# Design review: a nanobody against a GyrI-like domain

The target is a GyrI-like domain-containing protein from Bacilli. All structures and binding outcomes here are computed, not measured.

Target sequence: MEPRMTEREAFRIIGIKKSFHFDDEFGQSKEIHRFWRALDEDGTLDYLIGLSSGQIMGMIGATLSANEVTNQMDYLVAVEFKGNTPEDFIQHDVPAAKWAVFEVTGVVEEVVPQTWEKIYAQWLPTSDYELGDAPLLEVYKTRDPYSPKAKFEIWVPVK

Starting nanobody: QVQLQESGGGLVQAGDSLRLSCTTSGSLSSFSALGWFRQAPGEEREFGASINRFGRTNYADSVKGRFTISRDNAKNTVYLQMNSLKAEDTAVYYCAAAKRFPGNLSYSIIYWGQGTQVTVSS

Folding the sequences together gives this model.
Amino acid sequence: MEPRMTEREAFRIIGIKKSFHFDDEFGQSKEIHRFWRALDEDGTLDYLIGLSSGQIMGMIGATLSANEVTNQMDYLVAVEFKGNTPEDFIQHDVPAAKWAVFEVTGVVEEVVPQTWEKIYAQWLPTSDYELGDAPLLEVYKTRDPYSPKAKFEIWVPVK
Amino acid sequence: QVQLQESGGGLVQAGDSLRLSCTTSGSLSSFSALGWFRQAPGEEREFGASINRFGRTNYADSVKGRFTISRDNAKNTVYLQMNSLKAEDTAVYYCAAAKRFPGNLSYSIIYWGQGTQVTVSS
């Protein structure tokens, strides 16, 4: 599995943030999926897609912070955006970084976690890289992530 | 590949104690949680006990107070101490490890051992 390597200057993502609690170590949390669905159903995703400007084409899911002791995280549903952030959205400035970008196709519940496993278990340990400090990003390239034809990019900051 | 290997199962009498062990091929600290599940004949696999990487434990009501999960990070081994065994505890016991990746905290990958038989005769 070989990523596309790219370096980027700092860029802005804008969107809706929500805090989650996760405590089912052997189950799967559906709270993030319900968040995405709610934003799709009320038109927010279409609005964000229309604002999108920059190199990343797609909706971005980003874990901004996670605390494994308290089992809490802040999660952002966003697009890359150049310009003044509209009042209804928050902004997060992603720092300049080198990125390993992994292209993935398939049903989100299967291929995205499997790809993260391969990154952490195979690619990182055999690479000359360490994880960088920028957020880890999941880029959703197609509308229906539950389709076997759904396309994603996984963006890993490295140093 | 993550490998889990259980040992310590066997035939015991009701009231007895038994300790199961599960050795992993990698560091225990790389998993978000370790646990024991069990499956009686003709039934679905059910949760028994878990311990997360910070030491917090959870137990199914059916085993609470009788079973104790623990781990030894230096030996990459997780244990299940089973006391006051009952015939209803007869099952194949599976070691499990959960790993959640920072980029996607909604989905865990669960690694399973092959199972070890525990039979409790009355």
């Amino acid at each position: 599995m070989e990523p596309r390597m790219t370096e980027r200057e700092a860029f802005r993502i804008i969107g809706i943030k929500k805090s989650f609690h996760f405590d089912d170590e052997f189950g799967q949390s559906k709270e993030i999926h319900r968040f995405w669905r709610a934003l799709d159903e009320d038109g927010t995703l279409d609005y964000l897609i229309g604002l999108s400007s920059g190199q990343i084409m797609g909706m971005i899911g980003a874990t901004l912070s996670a605390n494994e002791v308290t089992n809490q995280m802040d999660y952002l549903v966003a697009v890359e955006f150049k310009g003044n952030t509209p009042e209804d959205f928050i902004q997060h400035d992603v720092p300049a970084a080198k990125w390993a970008v992994f292209e993935v196709t398939g049903v989100v519940e299967e291929v995205v976690p499997q790809t993260w496993e391969k990154i952490y278990a195979q690619w990182l340990p055999t690479s000359d890289y360490e994880l960088g400090d920028a957020p880890l990003l999941e880029v959703y390239k197609t509308r229906d992530p539950y389709s076997p034809k759904a396309k994603f990019e996984i963006w890993v900051p490295v140093k | 590949q993550v490998q889990l290997q259980e040992s310590g199962g066997g035939l015991v009498q009701a009231g007895d104690s038994l300790r199961l062990s599960c050795t992993t091929s990698g560091s225990l600290s790389s998993f978000s949680a370790l646990g024991w599940f069990r499956q009686a004949p003709g039934e679905e696999r059910e949760f028994g006990a878990s311990i997360n990487r910070f030491g917090r434990t959870n137990y199914a009501d059916s085993v609470k107070g009788r079973f104790t999960i623990s781990r030894d990070n230096a030996k990459n081994t997780v244990y299940l101490q089973m006391n006051s065994l009952k015939a209803e505890d007869t099952a194949v016991y599976y070691c499990a490890a959960a790993k959640r990746f920072p980029g996607n905290l909604s989905y865990s990958i669960i690694y399973w051992g092959q199972g070890t038989q525990v039979t409790v005769s009355s």

Residues are numbered sequentially along each chain, without an antibody numbering scheme.

The binder surrounds target Phe26 with Ala33, Phe37, Ser50, Ala96, Ala98 and Ile110. Its CDR2 meets the loop bearing target Glu68 and Val69, while CDR3 reaches across target Phe22, Met73, Trp116, Tyr120 and Glu138. Each step mutates the working design, initially this nanobody, and is compared with it.

## CDR3 and the residues around target Phe26

Step 1 mutates Leu105 to Phe in CDR3, where the leucine rests against target Phe22 and Met73. With this mutation, predicted binding holds steady. The ring keeps both partners and adds target Ala66, so the patch seems to accept a larger hydrophobe without rewarding it. Leu105 stays.

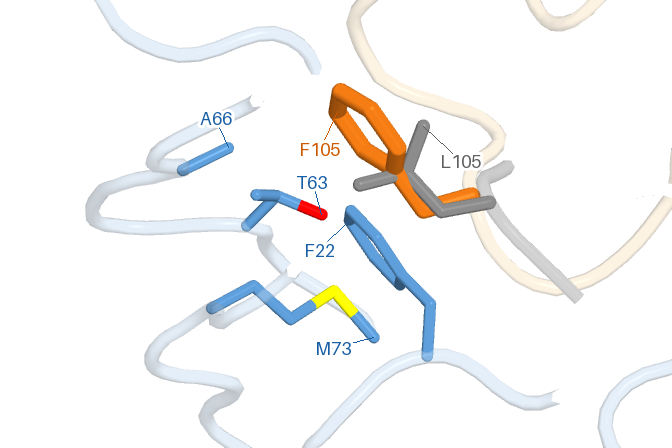
Leu105 to Phe beside target Phe22, Thr63, Ala66 and Met73, with the old side chain gray, the new one orange and target residues blue. Only one of the repeated predictions is pictured each time, with dashes for its possible hydrogen bonds; the text goes by what most predictions agree on, which may be fewer bonds.

Step 2 mutates Ile110 to Trp, at a CDR3 position touching target Phe26. The variant is predicted to lose affinity and is dropped. It has no reliable pose, so crowding by the bulky indole is only a possible explanation.

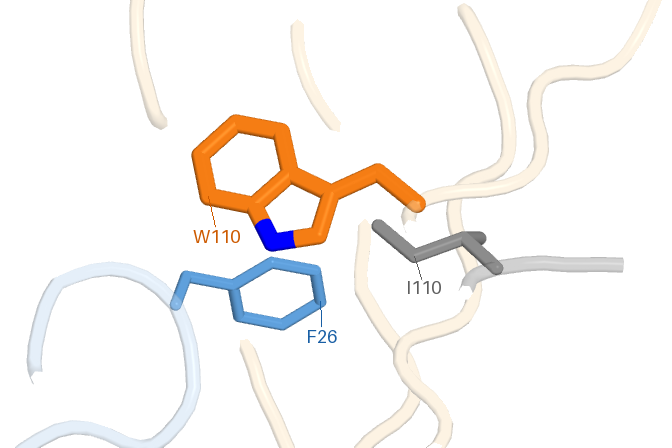
Ile110 to Trp with target Phe26.

Step 3 combines Ser106 to Arg and Tyr107 to His in CDR3. The serine grazes target Gln28, Ser29, Ile32 and His33, and the tyrosine contacts target Gln28, Glu109 and Pro113. In this model, the pair appears to leave the binder no better or worse at binding. Arg106 lies against target Ile32, while His107 retains only target Pro113. Gains and losses may cancel, and neither mutation is kept.

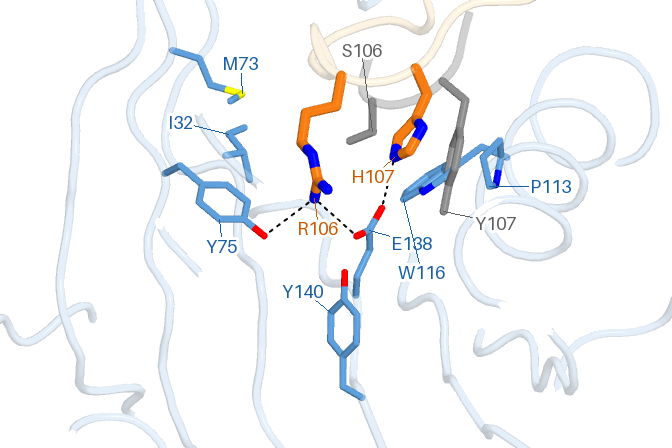
Ser106 to Arg and Tyr107 to His near target Ile32, Pro113 and Trp116, with the old binder laid onto the new pose.

Step 4 mutates Ser32 to Pro and Gly35 to Arg, CDR1 residues that brush target Glu25 and Phe26, respectively. With both, the binder may well bind less avidly, according to the prediction. No dependable pose emerges. Proline could strain the loop, or arginine could crowd target Phe26, and the pair is discarded.

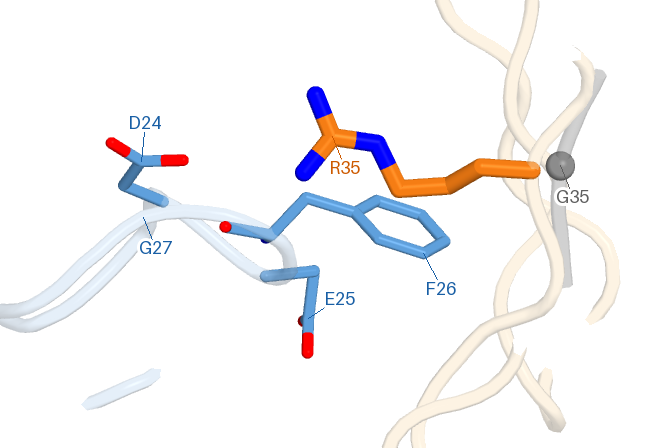
Gly35 to Arg near target Asp24, Glu25, Phe26 and Gly27, with the variant laid onto the earlier design's pose.

Step 5 pairs Gly35 to Phe, again beside target Phe26, with Arg56 to Phe in CDR2, where the arginine has no consistent target partner. Introduced together, they are a large setback for predicted binding and are rejected. The pose is uncertain. Position 35 may lack room for a big side chain, although neither variant tests it alone.

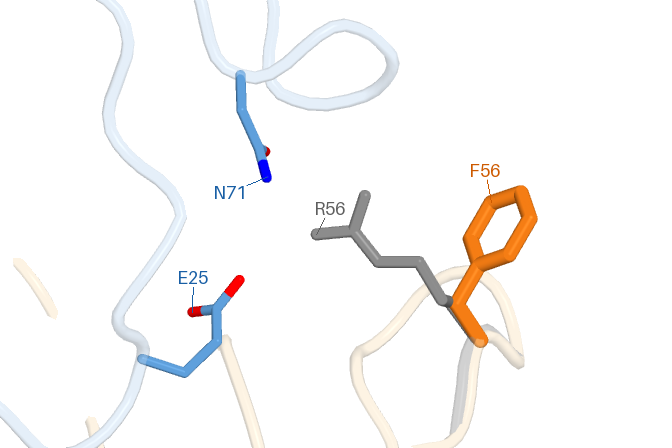
Arg56 to Phe near target Glu25 and Asn71, with the variant laid onto the earlier design's pose.

Step 6 mutates Leu105 to His, at the contact with target Phe22 and Met73. With histidine, modelled binding is about unchanged. The side chain moves to target Ile32 and Tyr75, binder Asn104 gains contact with target Pro113 and Trp116, and binder Ser108 loses its hydrogen bond to the target Glu25 backbone. The loop seems able to trade one arrangement for another. Leu105 remains.

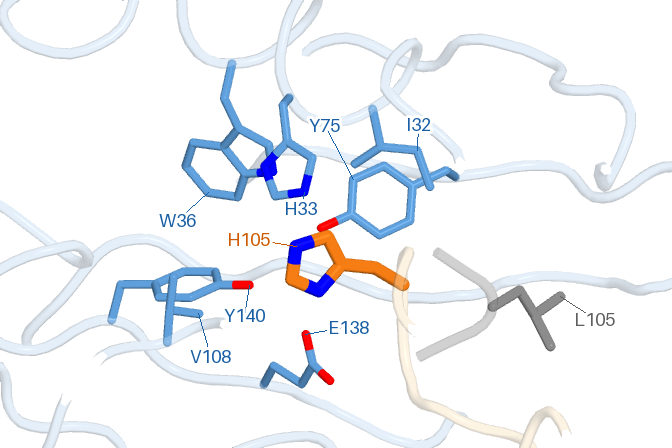
Leu105 to His among target Ile32, His33, Trp36 and Tyr75.

Step 7 mutates Tyr107 to Lys, replacing the ring that meets target Gln28, Glu109 and Pro113. The variant keeps its predicted affinity. Lysine lies along target Trp116 and forms a salt bridge with target Glu138, perhaps just compensating for the lost ring contacts. It is not adopted.

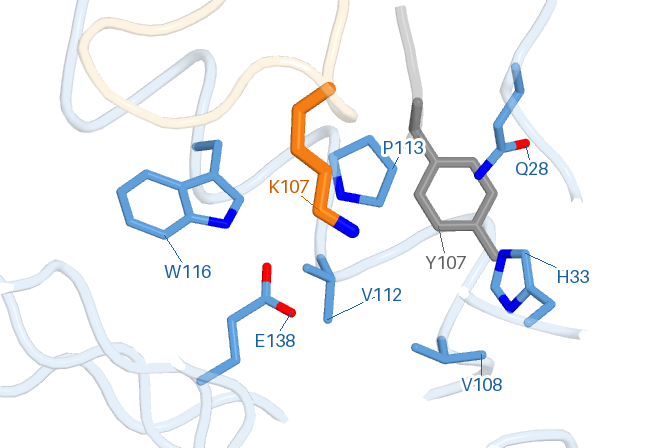
Tyr107 to Lys near target Pro113, Trp116 and Glu138.

## The acidic loops and the middle of CDR3

Step 8 combines Gly35 to Asn with Ala98 to Gln. The glycine skims target Phe26, and the CDR3 alanine touches target Glu25 and Phe26. In this model, the mutations appear to leave the binder worse at binding, and both are dropped. Without a trustworthy pose the cause is unclear, though every variant replacing Gly35 has fared worse.

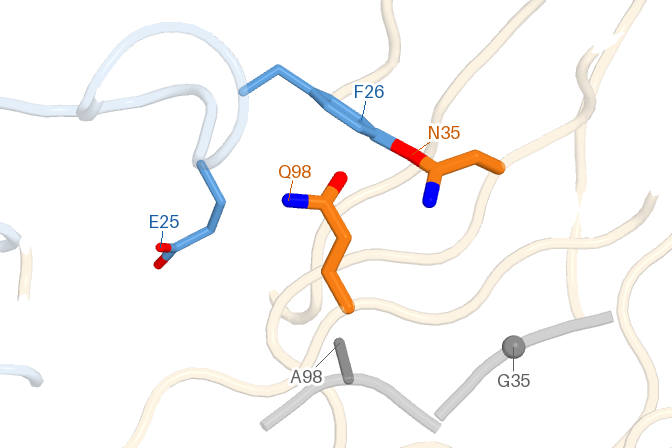
Gly35 to Asn and Ala98 to Gln beside target Glu25 and Phe26.

Step 9 mutates Phe54 to Arg and Ala98 to Lys. The CDR2 phenylalanine leans on target Glu68 and Val69, and the alanine on target Glu25 and Phe26. With this pair, the prediction is that the binder may well bind more avidly. Arg54 hydrogen-bonds to the target Val69 backbone. Lys98 bonds to the backbone of target Glu25 and Gly27 while still touching Phe26, although binder Arg53 loses its salt bridge to target Glu68. Long, positive hydrogen-bond donors plausibly suit these acidic loops, but the credit cannot be divided. Both enter the working design.

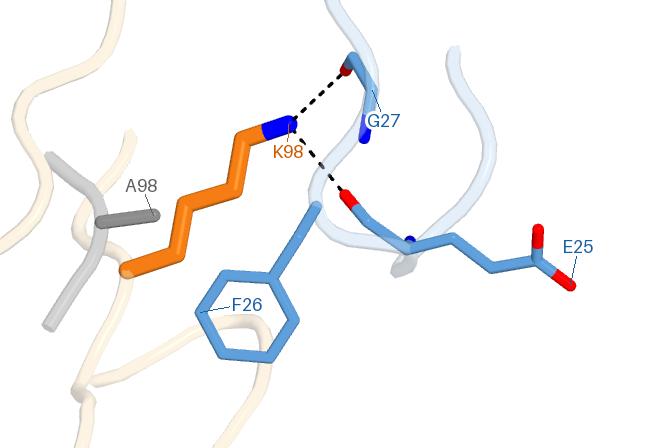
Ala98 to Lys with target Glu25, Phe26 and Gly27.

Step 10 mutates Tyr107 to Thr. The tyrosine now contacts target Val112, Pro113 and Trp116 and hydrogen-bonds to target Glu138. Introduced into this binder, threonine is a neutral change for predicted binding. It preserves the Pro113 and Trp116 contacts and the Glu138 bond, suggesting that the ring is dispensable. The working design is unchanged.

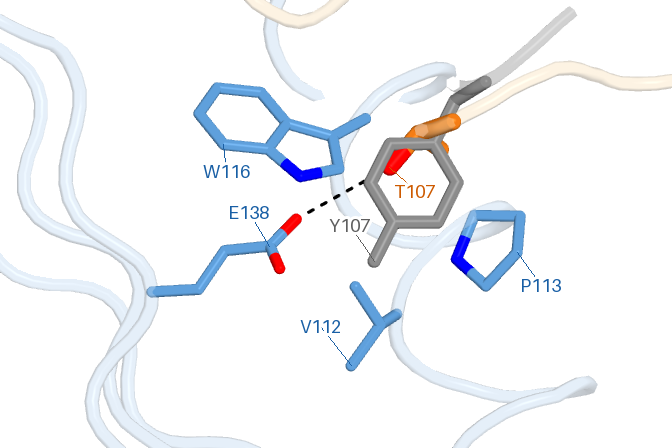
Tyr107 to Thr with target Val112, Pro113, Trp116 and Glu138.

Step 11 mutates Ala96 to Phe at the base of CDR3, directly against target Phe26. With phenylalanine, predicted binding weakens sharply, and no convincing pose is found. The small alanine probably leaves space that the target's ring needs, and it stays.

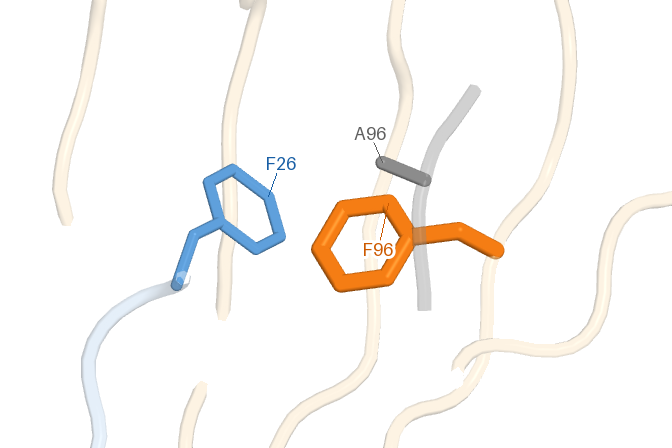
Ala96 to Phe beside target Phe26.

Step 12 mutates Leu105 to Pro, with the leucine now touching target Phe22, Ala66 and Asn71. The variant gains predicted affinity and becomes the working design. Proline sits against target Phe22, Ala66 and Met73, and binder Arg53 forms salt bridges with target Asp24 and Glu68. Phenylalanine reached the same patch in the starting design without benefit, so proline's advantage may lie in constraining the loop.

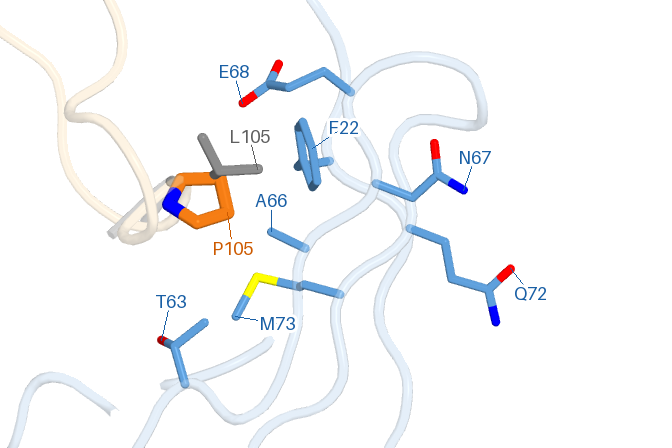
Leu105 to Pro near target Phe22, Thr63, Ala66 and Met73.

Step 13 combines Ala97 to Val and Ile110 to Tyr in CDR3. The alanine is at the margin of target Phe26, and the isoleucine is in firm contact with it. In this model, the pair appears to leave the binder poorer at binding, and it is set aside. Val97 remains marginal, while Tyr110 keeps the contact and adds a hydrogen bond to the target Gly27 backbone. These contacts do not explain the decline, though it echoes the result with tryptophan at 110.

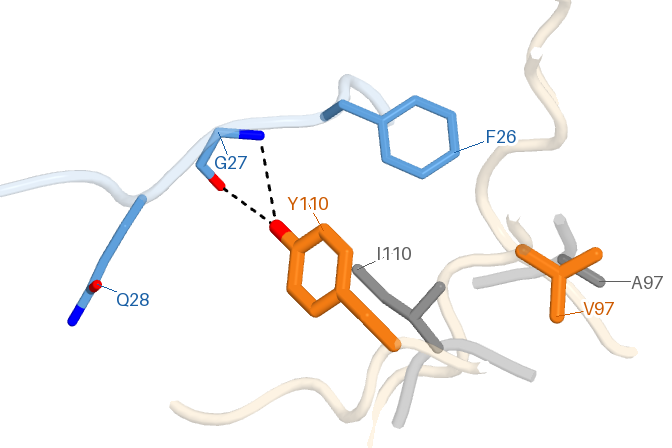
Ala97 to Val and Ile110 to Tyr near target Phe26, Gly27 and Gln28.

Step 14 mutates Arg100 to Leu. This CDR3 arginine touches target Phe22, hydrogen-bonds to the target Asp23 backbone and forms a salt bridge with target Asp24. With leucine, the modelled binder may well bind less avidly. Only the Phe22 contact survives, and binder Arg53 and Arg54 also lose hydrogen bonds. The charged group probably helps organize this acidic region, so Arg100 is retained.

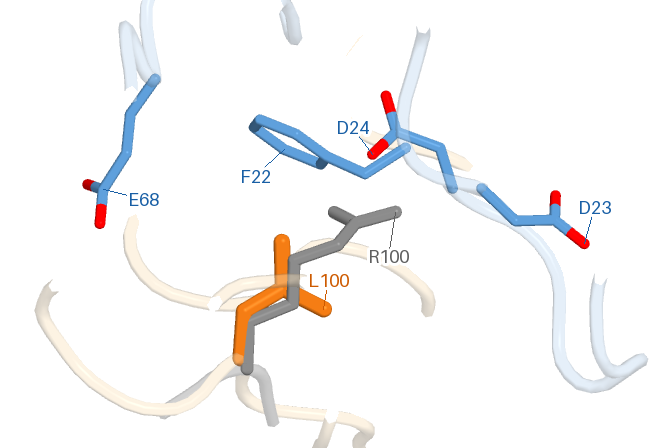
Arg100 to Leu with target Phe22, Asp23, Asp24 and Glu68.

## CDR3 along the Trp116 helix, and the rim of Phe26

Step 15 mutates Leu34 to Tyr and Tyr107 to His. The CDR1 leucine hardly reaches target Phe26, while the tyrosine spans target Val112, Pro113, Trp116 and Glu138. Together the mutations are a major setback for predicted binding and are rejected. Tyr34 remains peripheral, His107 keeps the Glu138 hydrogen bond but leaves Trp116, and binder Arg53 loses its salt bridge to target Asp24. Position 107 has been tolerant, so suspicion falls on Tyr34 disturbing the binder's core, though it is not tested alone.

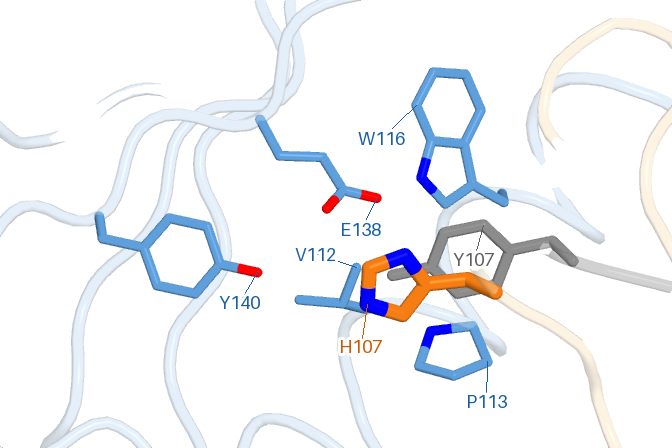
Tyr107 to His with target Val112, Pro113, Trp116 and Glu138.

Step 16 mutates Ile110 to Thr, beside target Phe26. With threonine, computed binding holds steady. The contact persists, suggesting that a compact branched side chain suffices here. Ile110 stays.

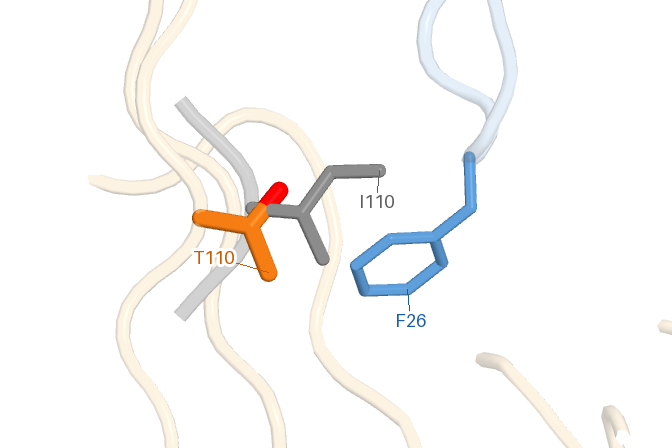
Ile110 to Thr against target Phe26.

Step 17 pairs Gly103 to Arg with Tyr107 to Val in CDR3. The glycine only skirts target Thr63 and Leu136, and the tyrosine has the contacts described in step 15. The variant is predicted to gain affinity, and both mutations are carried forward. Arg103 hydrogen-bonds to the backbone of target Gly132 and Ala134. Val107 keeps target Pro113 and Trp116, while binder Asn104 picks up a hydrogen bond to target Glu138. The arginine's reach into another loop is a plausible cause, but neither mutation is isolated.

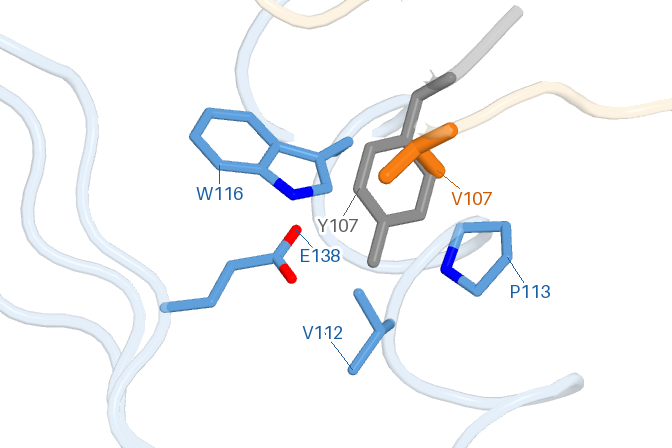
Tyr107 to Val near target Val112, Pro113, Trp116 and Glu138.

Step 18 mutates Asn104 to Val, replacing a CDR3 residue that hydrogen-bonds to target Thr63 and Glu138. In this model, valine appears to leave the binder better at binding, and it is kept. It nestles against target Trp116 and Leu136, and binder Arg103 also gains contact with Leu136. Covering this hydrophobic surface seems to be worth more than the lost hydrogen bonds.

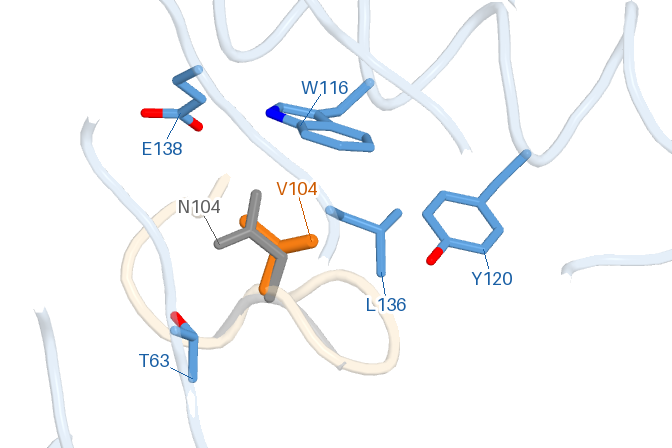
Asn104 to Val among target Thr63, Trp116, Tyr120, Leu136 and Glu138.

## What this target wants

The best design comes from step 18 and carries Phe54 to Arg, Ala98 to Lys, Gly103 to Arg, Asn104 to Val, Leu105 to Pro and Tyr107 to Val. It is predicted to bind far better than the starting nanobody, with a confidently modelled interface.

Final nanobody: QVQLQESGGGLVQAGDSLRLSCTTSGSLSSFSALGWFRQAPGEEREFGASINRRGRTNYADSVKGRFTISRDNAKNTVYLQMNSLKAEDTAVYYCAAKKRFPRVPSVSIIYWGQGTQVTVSS

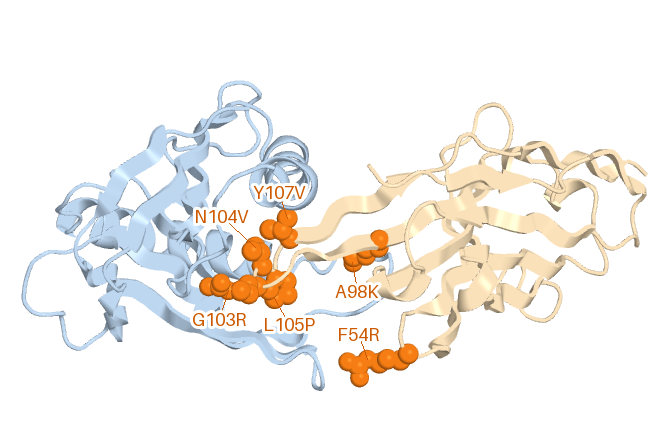
The whole final complex, with the target pale blue, the binder pale orange and side chains that differ from the start as orange spheres.

The predictions favor room for target Phe26, enclosed by binder Ala33, Phe37, Ser50, Ala96, Lys98 and Ile110. Around it, they favor positive side chains. Binder Arg53 and Arg54 engage target Asp24 and the Glu68 loop, while Lys98 and Arg100 pair with target Asp23.

Along CDR3, they favor compact nonpolar residues, with Val104 on target Trp116 and Leu136, and Pro105 on target Phe22 and Met73. Binder Phe101, Pro102 and Tyr111, never varied, cover the helix bearing target Glu117 and Tyr120, and Arg103 reaches the backbone of target Gly132 through Ala134. Position 107 accepts varied chemistry.

The predictions disfavor aromatic bulk at binder positions 96 and 110 and leucine in place of Arg100. On the weaker evidence of paired mutations, they also argue against replacing Gly35 or enlarging Leu34.